Interviewer: The target is a Cyanovirin-N domain-containing protein from the Colletotrichum acutatum species complex: MKLMTGIITAMIAFFATTSFAESEGGFMEPCKTVSLKEAFYKPCKECPRRAFYKVLAGCTALDGKPYDNELNLNLCLVNDHGKIQWRRRGGFDKSCEKCSLGKANKKKVEMTCYCADGVNKELRMNIIDLNKRIELRGNTIWCGEEMGIASTLK

The starting design is an 88-residue minibinder: MSVSEKADEMIKESDELKLAYFKNGKKLVKSPKLREEFKKTAKSILKQLEELEKKGDQLSEEQFELLDVAIEHMKFVIRMLEEMDAED

Structure prediction before any mutation:
Amino acid sequence: MKLMTGIITAMIAFFATTSFAESEGGFMEPCKTVSLKEAFYKPCKECPRRAFYKVLAGCTALDGKPYDNELNLNLCLVNDHGKIQWRRRGGFDKSCEKCSLGKANKKKVEMTCYCADGVNKELRMNIIDLNKRIELRGNTIWCGEEMGIASTLK
Amino acid sequence: MSVSEKADEMIKESDELKLAYFKNGKKLVKSPKLREEFKKTAKSILKQLEELEKKGDQLSEEQFELLDVAIEHMKFVIRMLEEMDAED
């Protein structure tokens, strides 16, 4: 029986645990009209509004019906010392800005952001392919265990 | 239980319900009774999440953000189940 003796491995697995929950990707195949939206929320009643990024996509579900999807990228990505990586609830856009999408095709959609490394005042440019870990499940796009929101078209 | 601990609990319960919703998609389409059970649970979680949001000064920024996500997910699940009811 594997007990807590895997804890030393679990320090590495602590980060790997978040990684193995990642999805397979491929949402650019069933989805079209992919764009990036800057949305806003207040983190507390007296807090200033904070921006965050959602990816938007019109997706054809397995039932053949179209659904407008959105996914909060803070649920999917982290800024790890100036490098964007896939991480559940990583909150990347707290220290990344000026995100935009490049040209998309069925195999990739690259997002460019400028992210703080926590040491220098200058931001590092990052390019990450959102098609690597975002996938359509039923009518809704997901990254790992994190669900987007779908609505009937349009 | 503190406000912070209750928030973590309700976020976890919302996570479990959204995963169960996804896992049970076919059954939910076919069973009004199951849809009603899921809606009841989602509405209960949503009510508690909204009450916790009002106490946001006792929460970390990360917890408050996850509450907002959980609220949006519970509203989404409820809306989808209501749309399935209308298709019956």

Where do they meet?

Designer: The binder's first helix lies against target Arg88, Arg89 and Trp142. Its third runs from target Tyr41 to a largely hydrophobic patch at Met147, Ile149 and Ala150. All structures and binding effects here are computed, not measured.

Interviewer: Call the best design so far the template. Are lysine in place of Glu65 and aspartate in place of Glu83 beneficial?

Designer: No, they are predicted to be detrimental. Both sit on the third helix. Lys65 still touches target Tyr41 but loses the hydrogen bond to it and the salt bridges to target Arg50 and Lys94. Charge reversal is the likelier cause, since Glu83 only grazes the target.

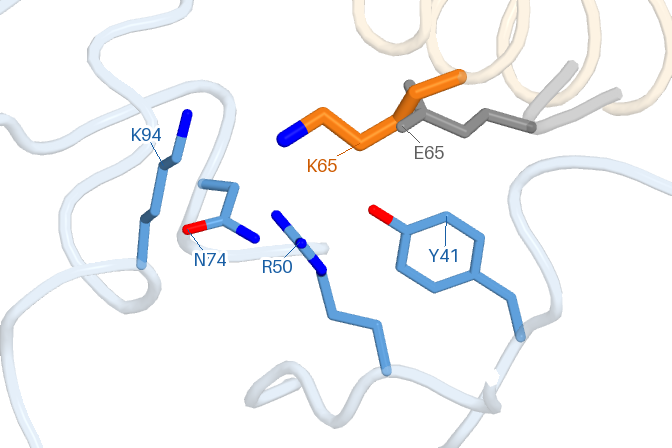
Lysine in place of Glu65 near target Tyr41, Arg50 and Lys94, with the old side chain gray, the new orange and target residues blue. The close-ups each come from a single predicted structure, whose polar contacts are dashed; the text follows the consensus of the predictions, so the two can differ.

Interviewer: With isoleucine in place of both Val69 and Phe76, would binding suffer?

Designer: Yes, severely, by prediction. In the template, Val69 rests on target Leu75 and Phe76 covers the hydrophobic patch. The candidate cannot be placed reliably, so no new contacts explain the drop.

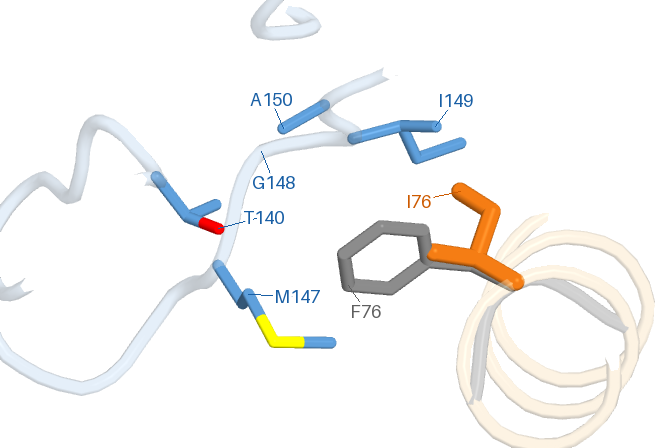
Isoleucine in place of Phe76, overlaid on the earlier pose, near target Met147 and Ile149.

Interviewer: Can alanine in place of Ser14, isoleucine in place of Lys18 and methionine in place of Phe76 out-bind the template?

Designer: No, the prediction is a tie. In a shifted pose, Ile18 meets target Trp142 and Met76 adds target Thr140, while Ala14 stays uninvolved. Losses, including Lys18's salt bridge to target Glu146, may offset those gains.

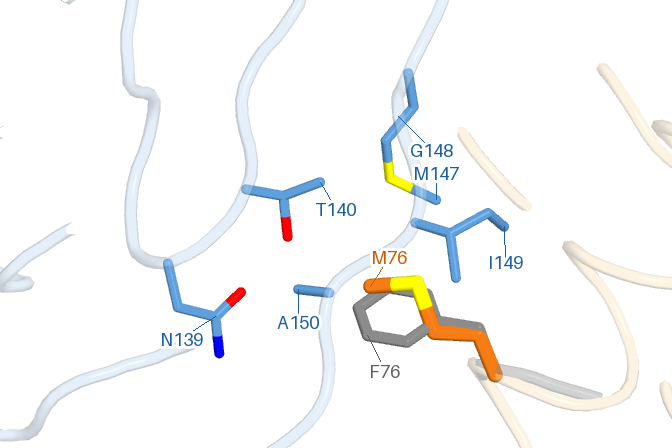
Methionine in place of Phe76 near target Thr140 and Met147, with the old binder overlaid on the new pose.

Interviewer: Is a candidate with valine in place of Arg79 and asparagine in place of Glu83 better, worse or the same?

Designer: Worse, as modelled. Arg79 hydrogen-bonds to the backbone of target Ala150, which valine's side chain cannot do. Neither new residue holds a contact.

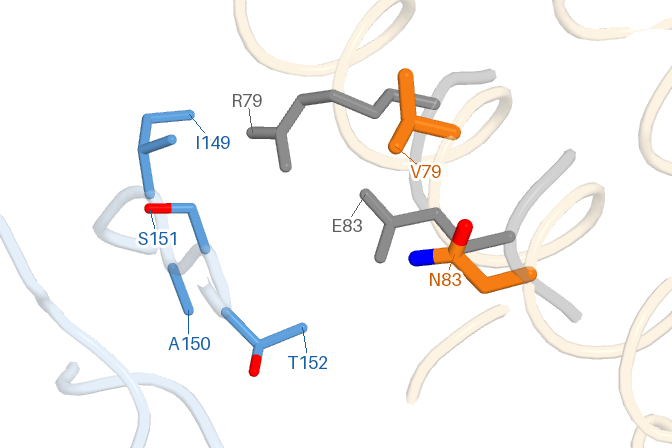
Valine in place of Arg79 and asparagine in place of Glu83, near target Ala150 and Thr152.

Interviewer: Do histidine in place of Phe76 and lysine in place of Arg79 help?

Designer: No, they are computed to be inconsequential. His76 keeps a ring on the patch and hydrogen-bonds to the backbone of target Ala150, perhaps replacing the bond that Lys79 fails to keep.

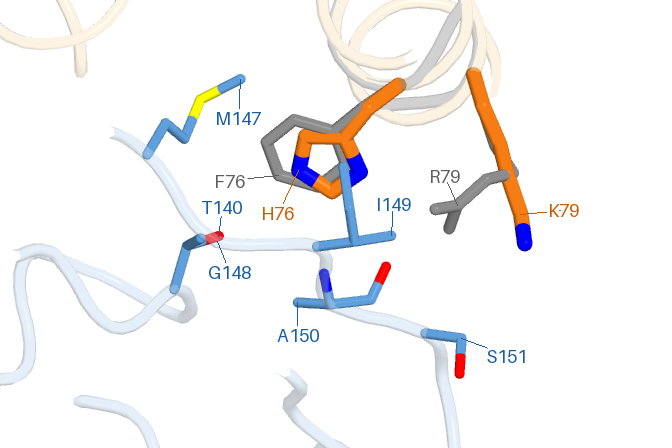
Histidine in place of Phe76 and lysine in place of Arg79 near target Ala150, with the old binder overlaid on the new pose.

Interviewer: Would binding suffer with isoleucine in place of Lys18, tyrosine in place of Phe22 and proline in place of Phe64?

Designer: No, predicted binding actually improves, and this becomes the template. Ile18 stays against target Met147 and removes a positive charge near target Arg88 and Arg89. Tyr22 retains target Arg137 and Trp142, while the smaller Pro64 keeps only target Pro43. The pose shifts, and Glu65 now hydrogen-bonds to target Asn72 and Asn74. No single swap can take the credit.

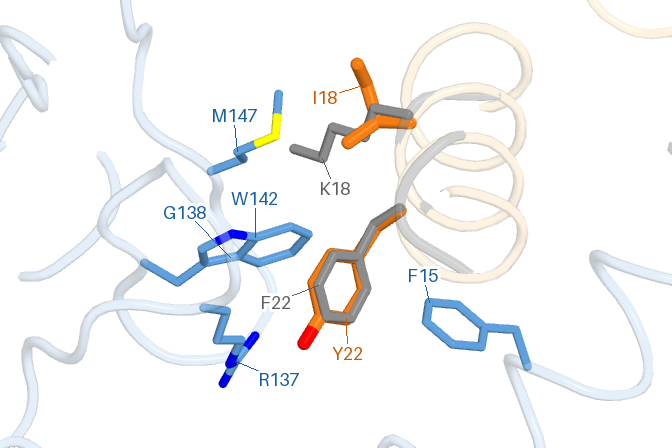
Isoleucine in place of Lys18 and tyrosine in place of Phe22 near target Trp142 and Met147, with the old binder overlaid on the new pose.

Interviewer: Can isoleucine in place of Ala20 and aspartate in place of Glu65 beat that template?

Designer: No, the candidate is predicted to fall far short. Ile20 gains packing against target Met11 and Ile12, but Asp65 trades the two target asparagines for salt bridges with target Arg50 and Lys94. Side-chain length may matter even when charge is preserved.

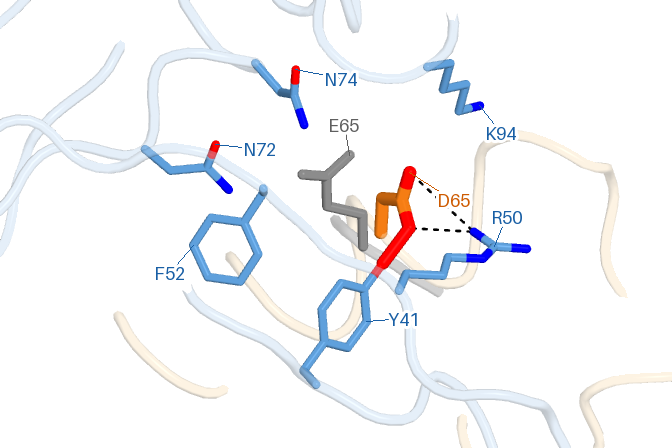
Aspartate in place of Glu65 near target Arg50, Asn72 and Asn74.

Interviewer: How do tryptophan in place of both Asp15 and Tyr22, and serine in place of Glu62, compare?

Designer: Far worse, by prediction. Trp15 reaches target Trp142 but forfeits salt bridges to target Arg88 and Arg89. Trp22 leaves target Arg137, Ser62 makes no lasting contact, and the pose shifts. Lost charge pairing and added bulk on the first helix could both contribute.

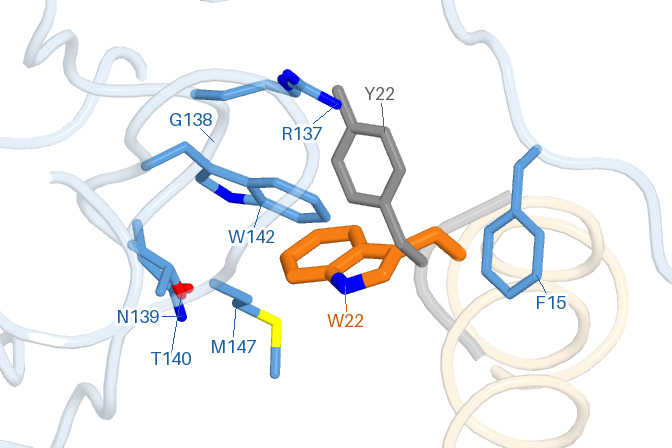
Tryptophan in place of Tyr22 near target Arg137, Trp142 and Met147.

Interviewer: Are glutamine in place of Glu62 and methionine in place of Phe76 beneficial?

Designer: Yes, they are predicted to be, and both enter the template. Where Glu62 only brushes target Lys94, Gln62 lies against target Arg89 and hydrogen-bonds to its backbone. Flexible Met76 keeps the ring's partners, and binder Met80 gains target Tyr67. Methionine also appears in an earlier tie, so its own contribution is uncertain.

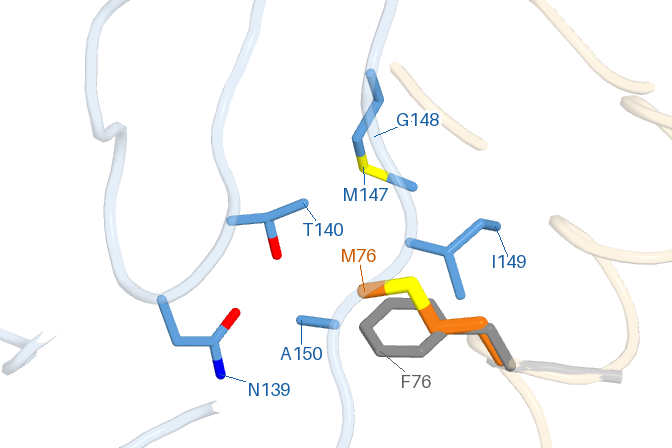
Methionine in place of Phe76 near target Thr140, Met147 and Ile149.

Interviewer: Would alanine in place of Asn24, arginine in place of Lys27 and serine in place of Glu37 hurt binding?

Designer: No, it is expected to hold steady, and the template stays. Contacts with target Ile8 and Met11 fall away, suggesting that this edge of the interface contributes little.

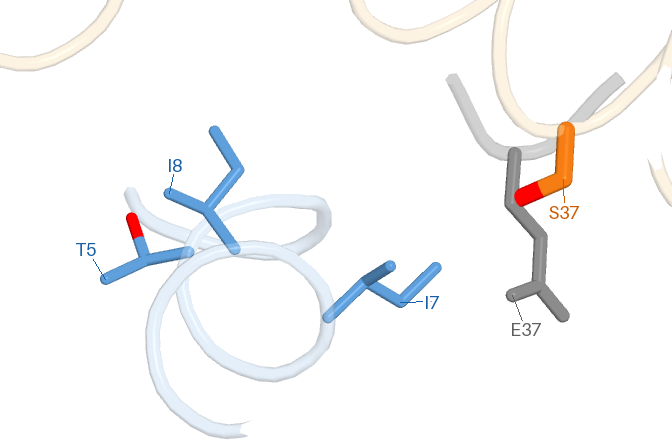
Serine in place of Glu37 near target Thr5 and Ile8.

Interviewer: Can proline in place of Glu65, asparagine in place of Asp68 and leucine in place of Val69 out-bind the template?

Designer: No, modelled binding falls far short. Pro65 loses the hydrogen bonds to target Asn72 and Asn74, and a second consecutive proline may distort the helix. Leu69 keeps target Leu75, and Asn68 gives up only a glancing contact.

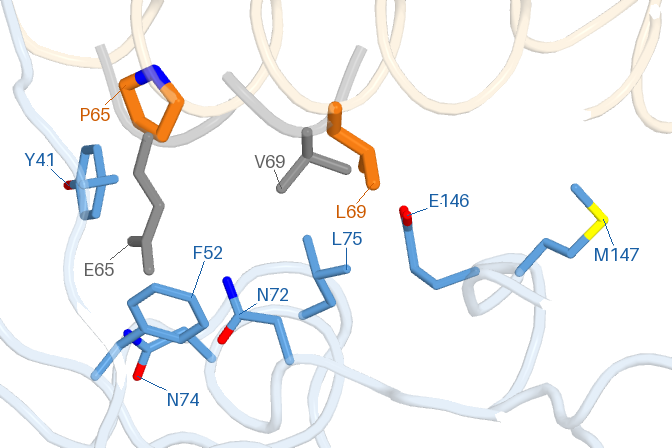
Proline in place of Glu65 and leucine in place of Val69, near target Asn74 and Leu75.

Interviewer: Is tyrosine in place of Glu16, with isoleucine in place of Met76, better, worse or the same?

Designer: Much worse, as computed. Tyr16 settles against target Ile12, but Ile76 keeps only Ile149 of the target patch, and binder Met80 loses contacts too. Isoleucine branches near the backbone and may lack the reach of methionine, phenylalanine or histidine.

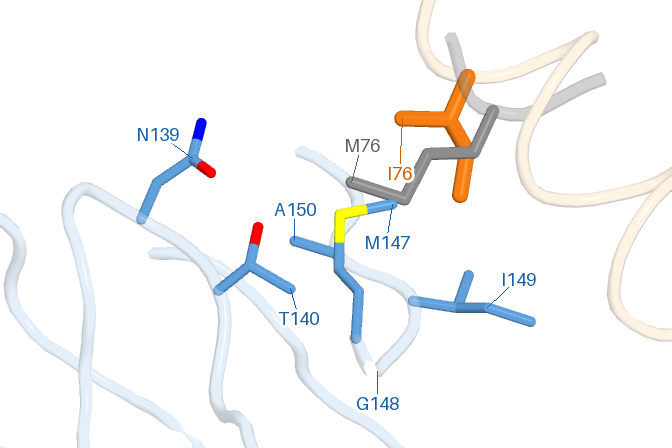
Isoleucine in place of Met76 near target Met147, Ile149 and Ala150.

Interviewer: Do tryptophan in place of Asp15 and tyrosine in place of Gly56 benefit binding?

Designer: No, the predicted effect is detrimental. Trp15 finds target Phe20 and Glu145, and Tyr56, in a loop, meets target Cys44. That apparently fails to repay the lost salt bridges to target Arg88 and Arg89.

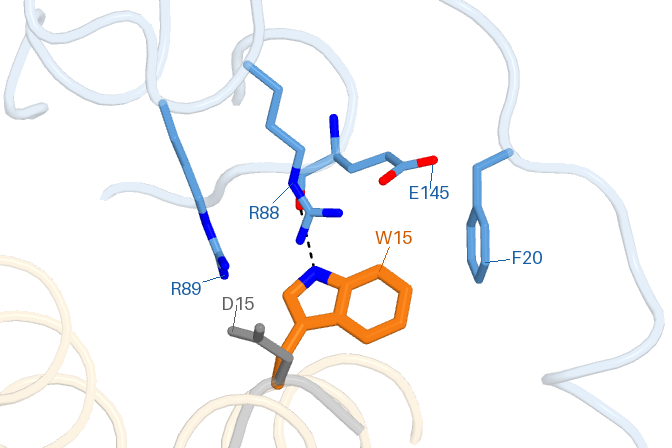
Tryptophan in place of Asp15 near target Phe20, Arg88 and Arg89.

Interviewer: With tyrosine in place of Glu16 and arginine in place of Glu65, would binding suffer?

Designer: Yes, heavily, in the prediction. Tyr16 again meets target Ile12. Arg65 pairs with target Asp93 and bonds to target Tyr41, but loses both asparagine hydrogen bonds, while binder Gln62 leaves target Arg89. The new contacts seem poor substitutes.

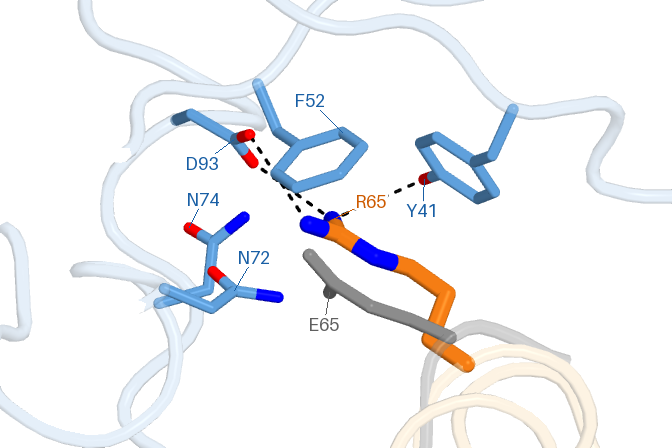
Arginine in place of Glu65 near target Tyr41, Asn74 and Asp93.

Interviewer: Can phenylalanine in place of Thr41, tyrosine in place of Gln48 and glutamine in place of Leu66 beat the template?

Designer: No, predicted binding falls short. The new rings on the second helix add contacts with target Met1, Ile7 and Ile8. However, Gln66 only skims target Arg89, where leucine sits snugly, and Gln62 loses its hydrogen bond there, which may matter more.

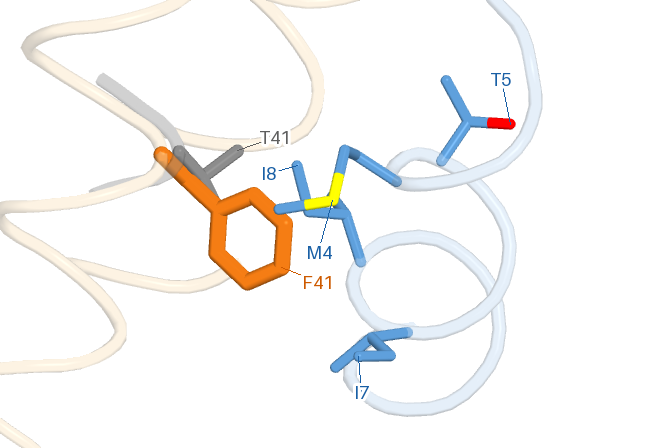
Phenylalanine in place of Thr41 near target Met4, Ile7 and Ile8.

Interviewer: How does a candidate fare with tyrosine in place of Leu19 and lysine in place of both Glu37 and Glu65?

Designer: Far worse, as modelled. The pose shifts, Lys65 loses target Asn72 and Asn74, and Tyr19 loses target Phe20. Either loss could matter, whereas position 37 has little contact to lose.

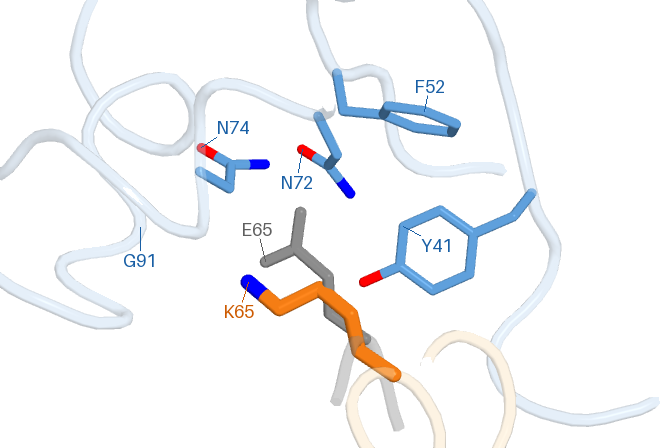
Lysine in place of Glu65 near target Tyr41, Asn72 and Asn74.

Interviewer: Are glutamine in place of Glu37 and tyrosine in place of Glu65 beneficial?

Designer: No, they are predicted to be strongly detrimental. Gln37 holds no contact. Tyr65 stays against target Tyr41 and bonds to the backbone of target Asn74, but loses target Asn72. The ring probably cannot reproduce glutamate's bonding geometry.

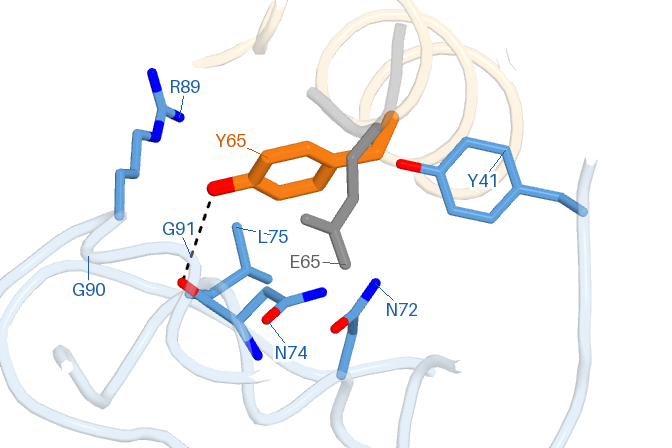
Tyrosine in place of Glu65 near target Tyr41, Asn72 and Asn74.

Interviewer: Would binding suffer with alanine in place of Glu13, glutamate in place of Gln62 and aspartate in place of Glu65?

Designer: Yes, it is expected to. Ala13 loses target Lys2, Glu62 loses target Arg89, and the shorter Asp65 keeps only target Tyr41. Their separate costs are unknown.

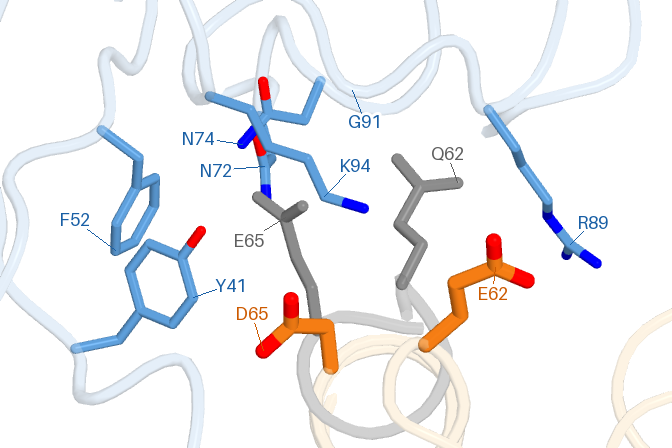
Aspartate in place of Glu65 and glutamate in place of Gln62, near target Asn74 and Arg89.

Interviewer: Which design comes out best overall?

Designer: The one carrying Ile18, Tyr22, Gln62, Pro64 and Met76, predicted to bind far better than the start, with a confidently modelled interface: MSVSEKADEMIKESDELILAYYKNGKKLVKSPKLREEFKKTAKSILKQLEELEKKGDQLSEQQPELLDVAIEHMKMVIRMLEEMDAED

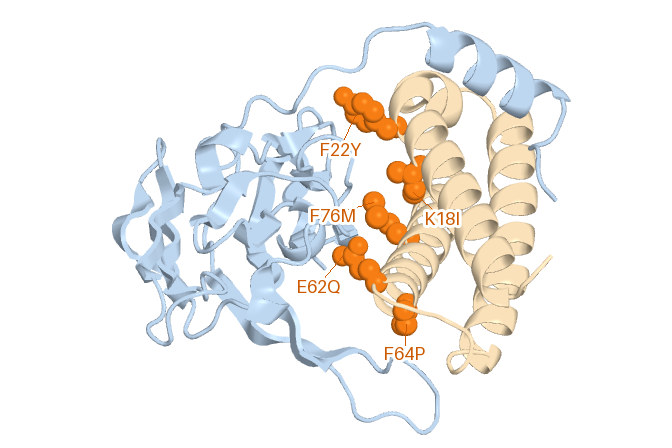
The final complex, with the target pale blue, the binder pale orange and side chains that differ from the start as orange spheres.

Interviewer: What does this target want from a binder?

Designer: Because the swaps come in groups, the lessons are inferences. On the first helix, the predictions favor acidic Asp15 facing target Arg88 and Arg89, with hydrophobic Ile18 and aromatic Tyr22 around target Trp142.

On the third, they favor Gln62 and Leu66 against target Arg89, and Glu65 reaching target Asn72 and Asn74. Position 76 suits a side chain that spans the hydrophobic patch, such as methionine, with a hydrogen-bond donor like Arg79 nearby for the backbone of target Ala150.

They disfavor isoleucine at 76, tryptophan at 15, and trading these central contacts for extra packing near the target's N-terminus. Most consistently, they favor keeping Glu65: every candidate that replaces it, even with aspartate, is predicted to bind worse.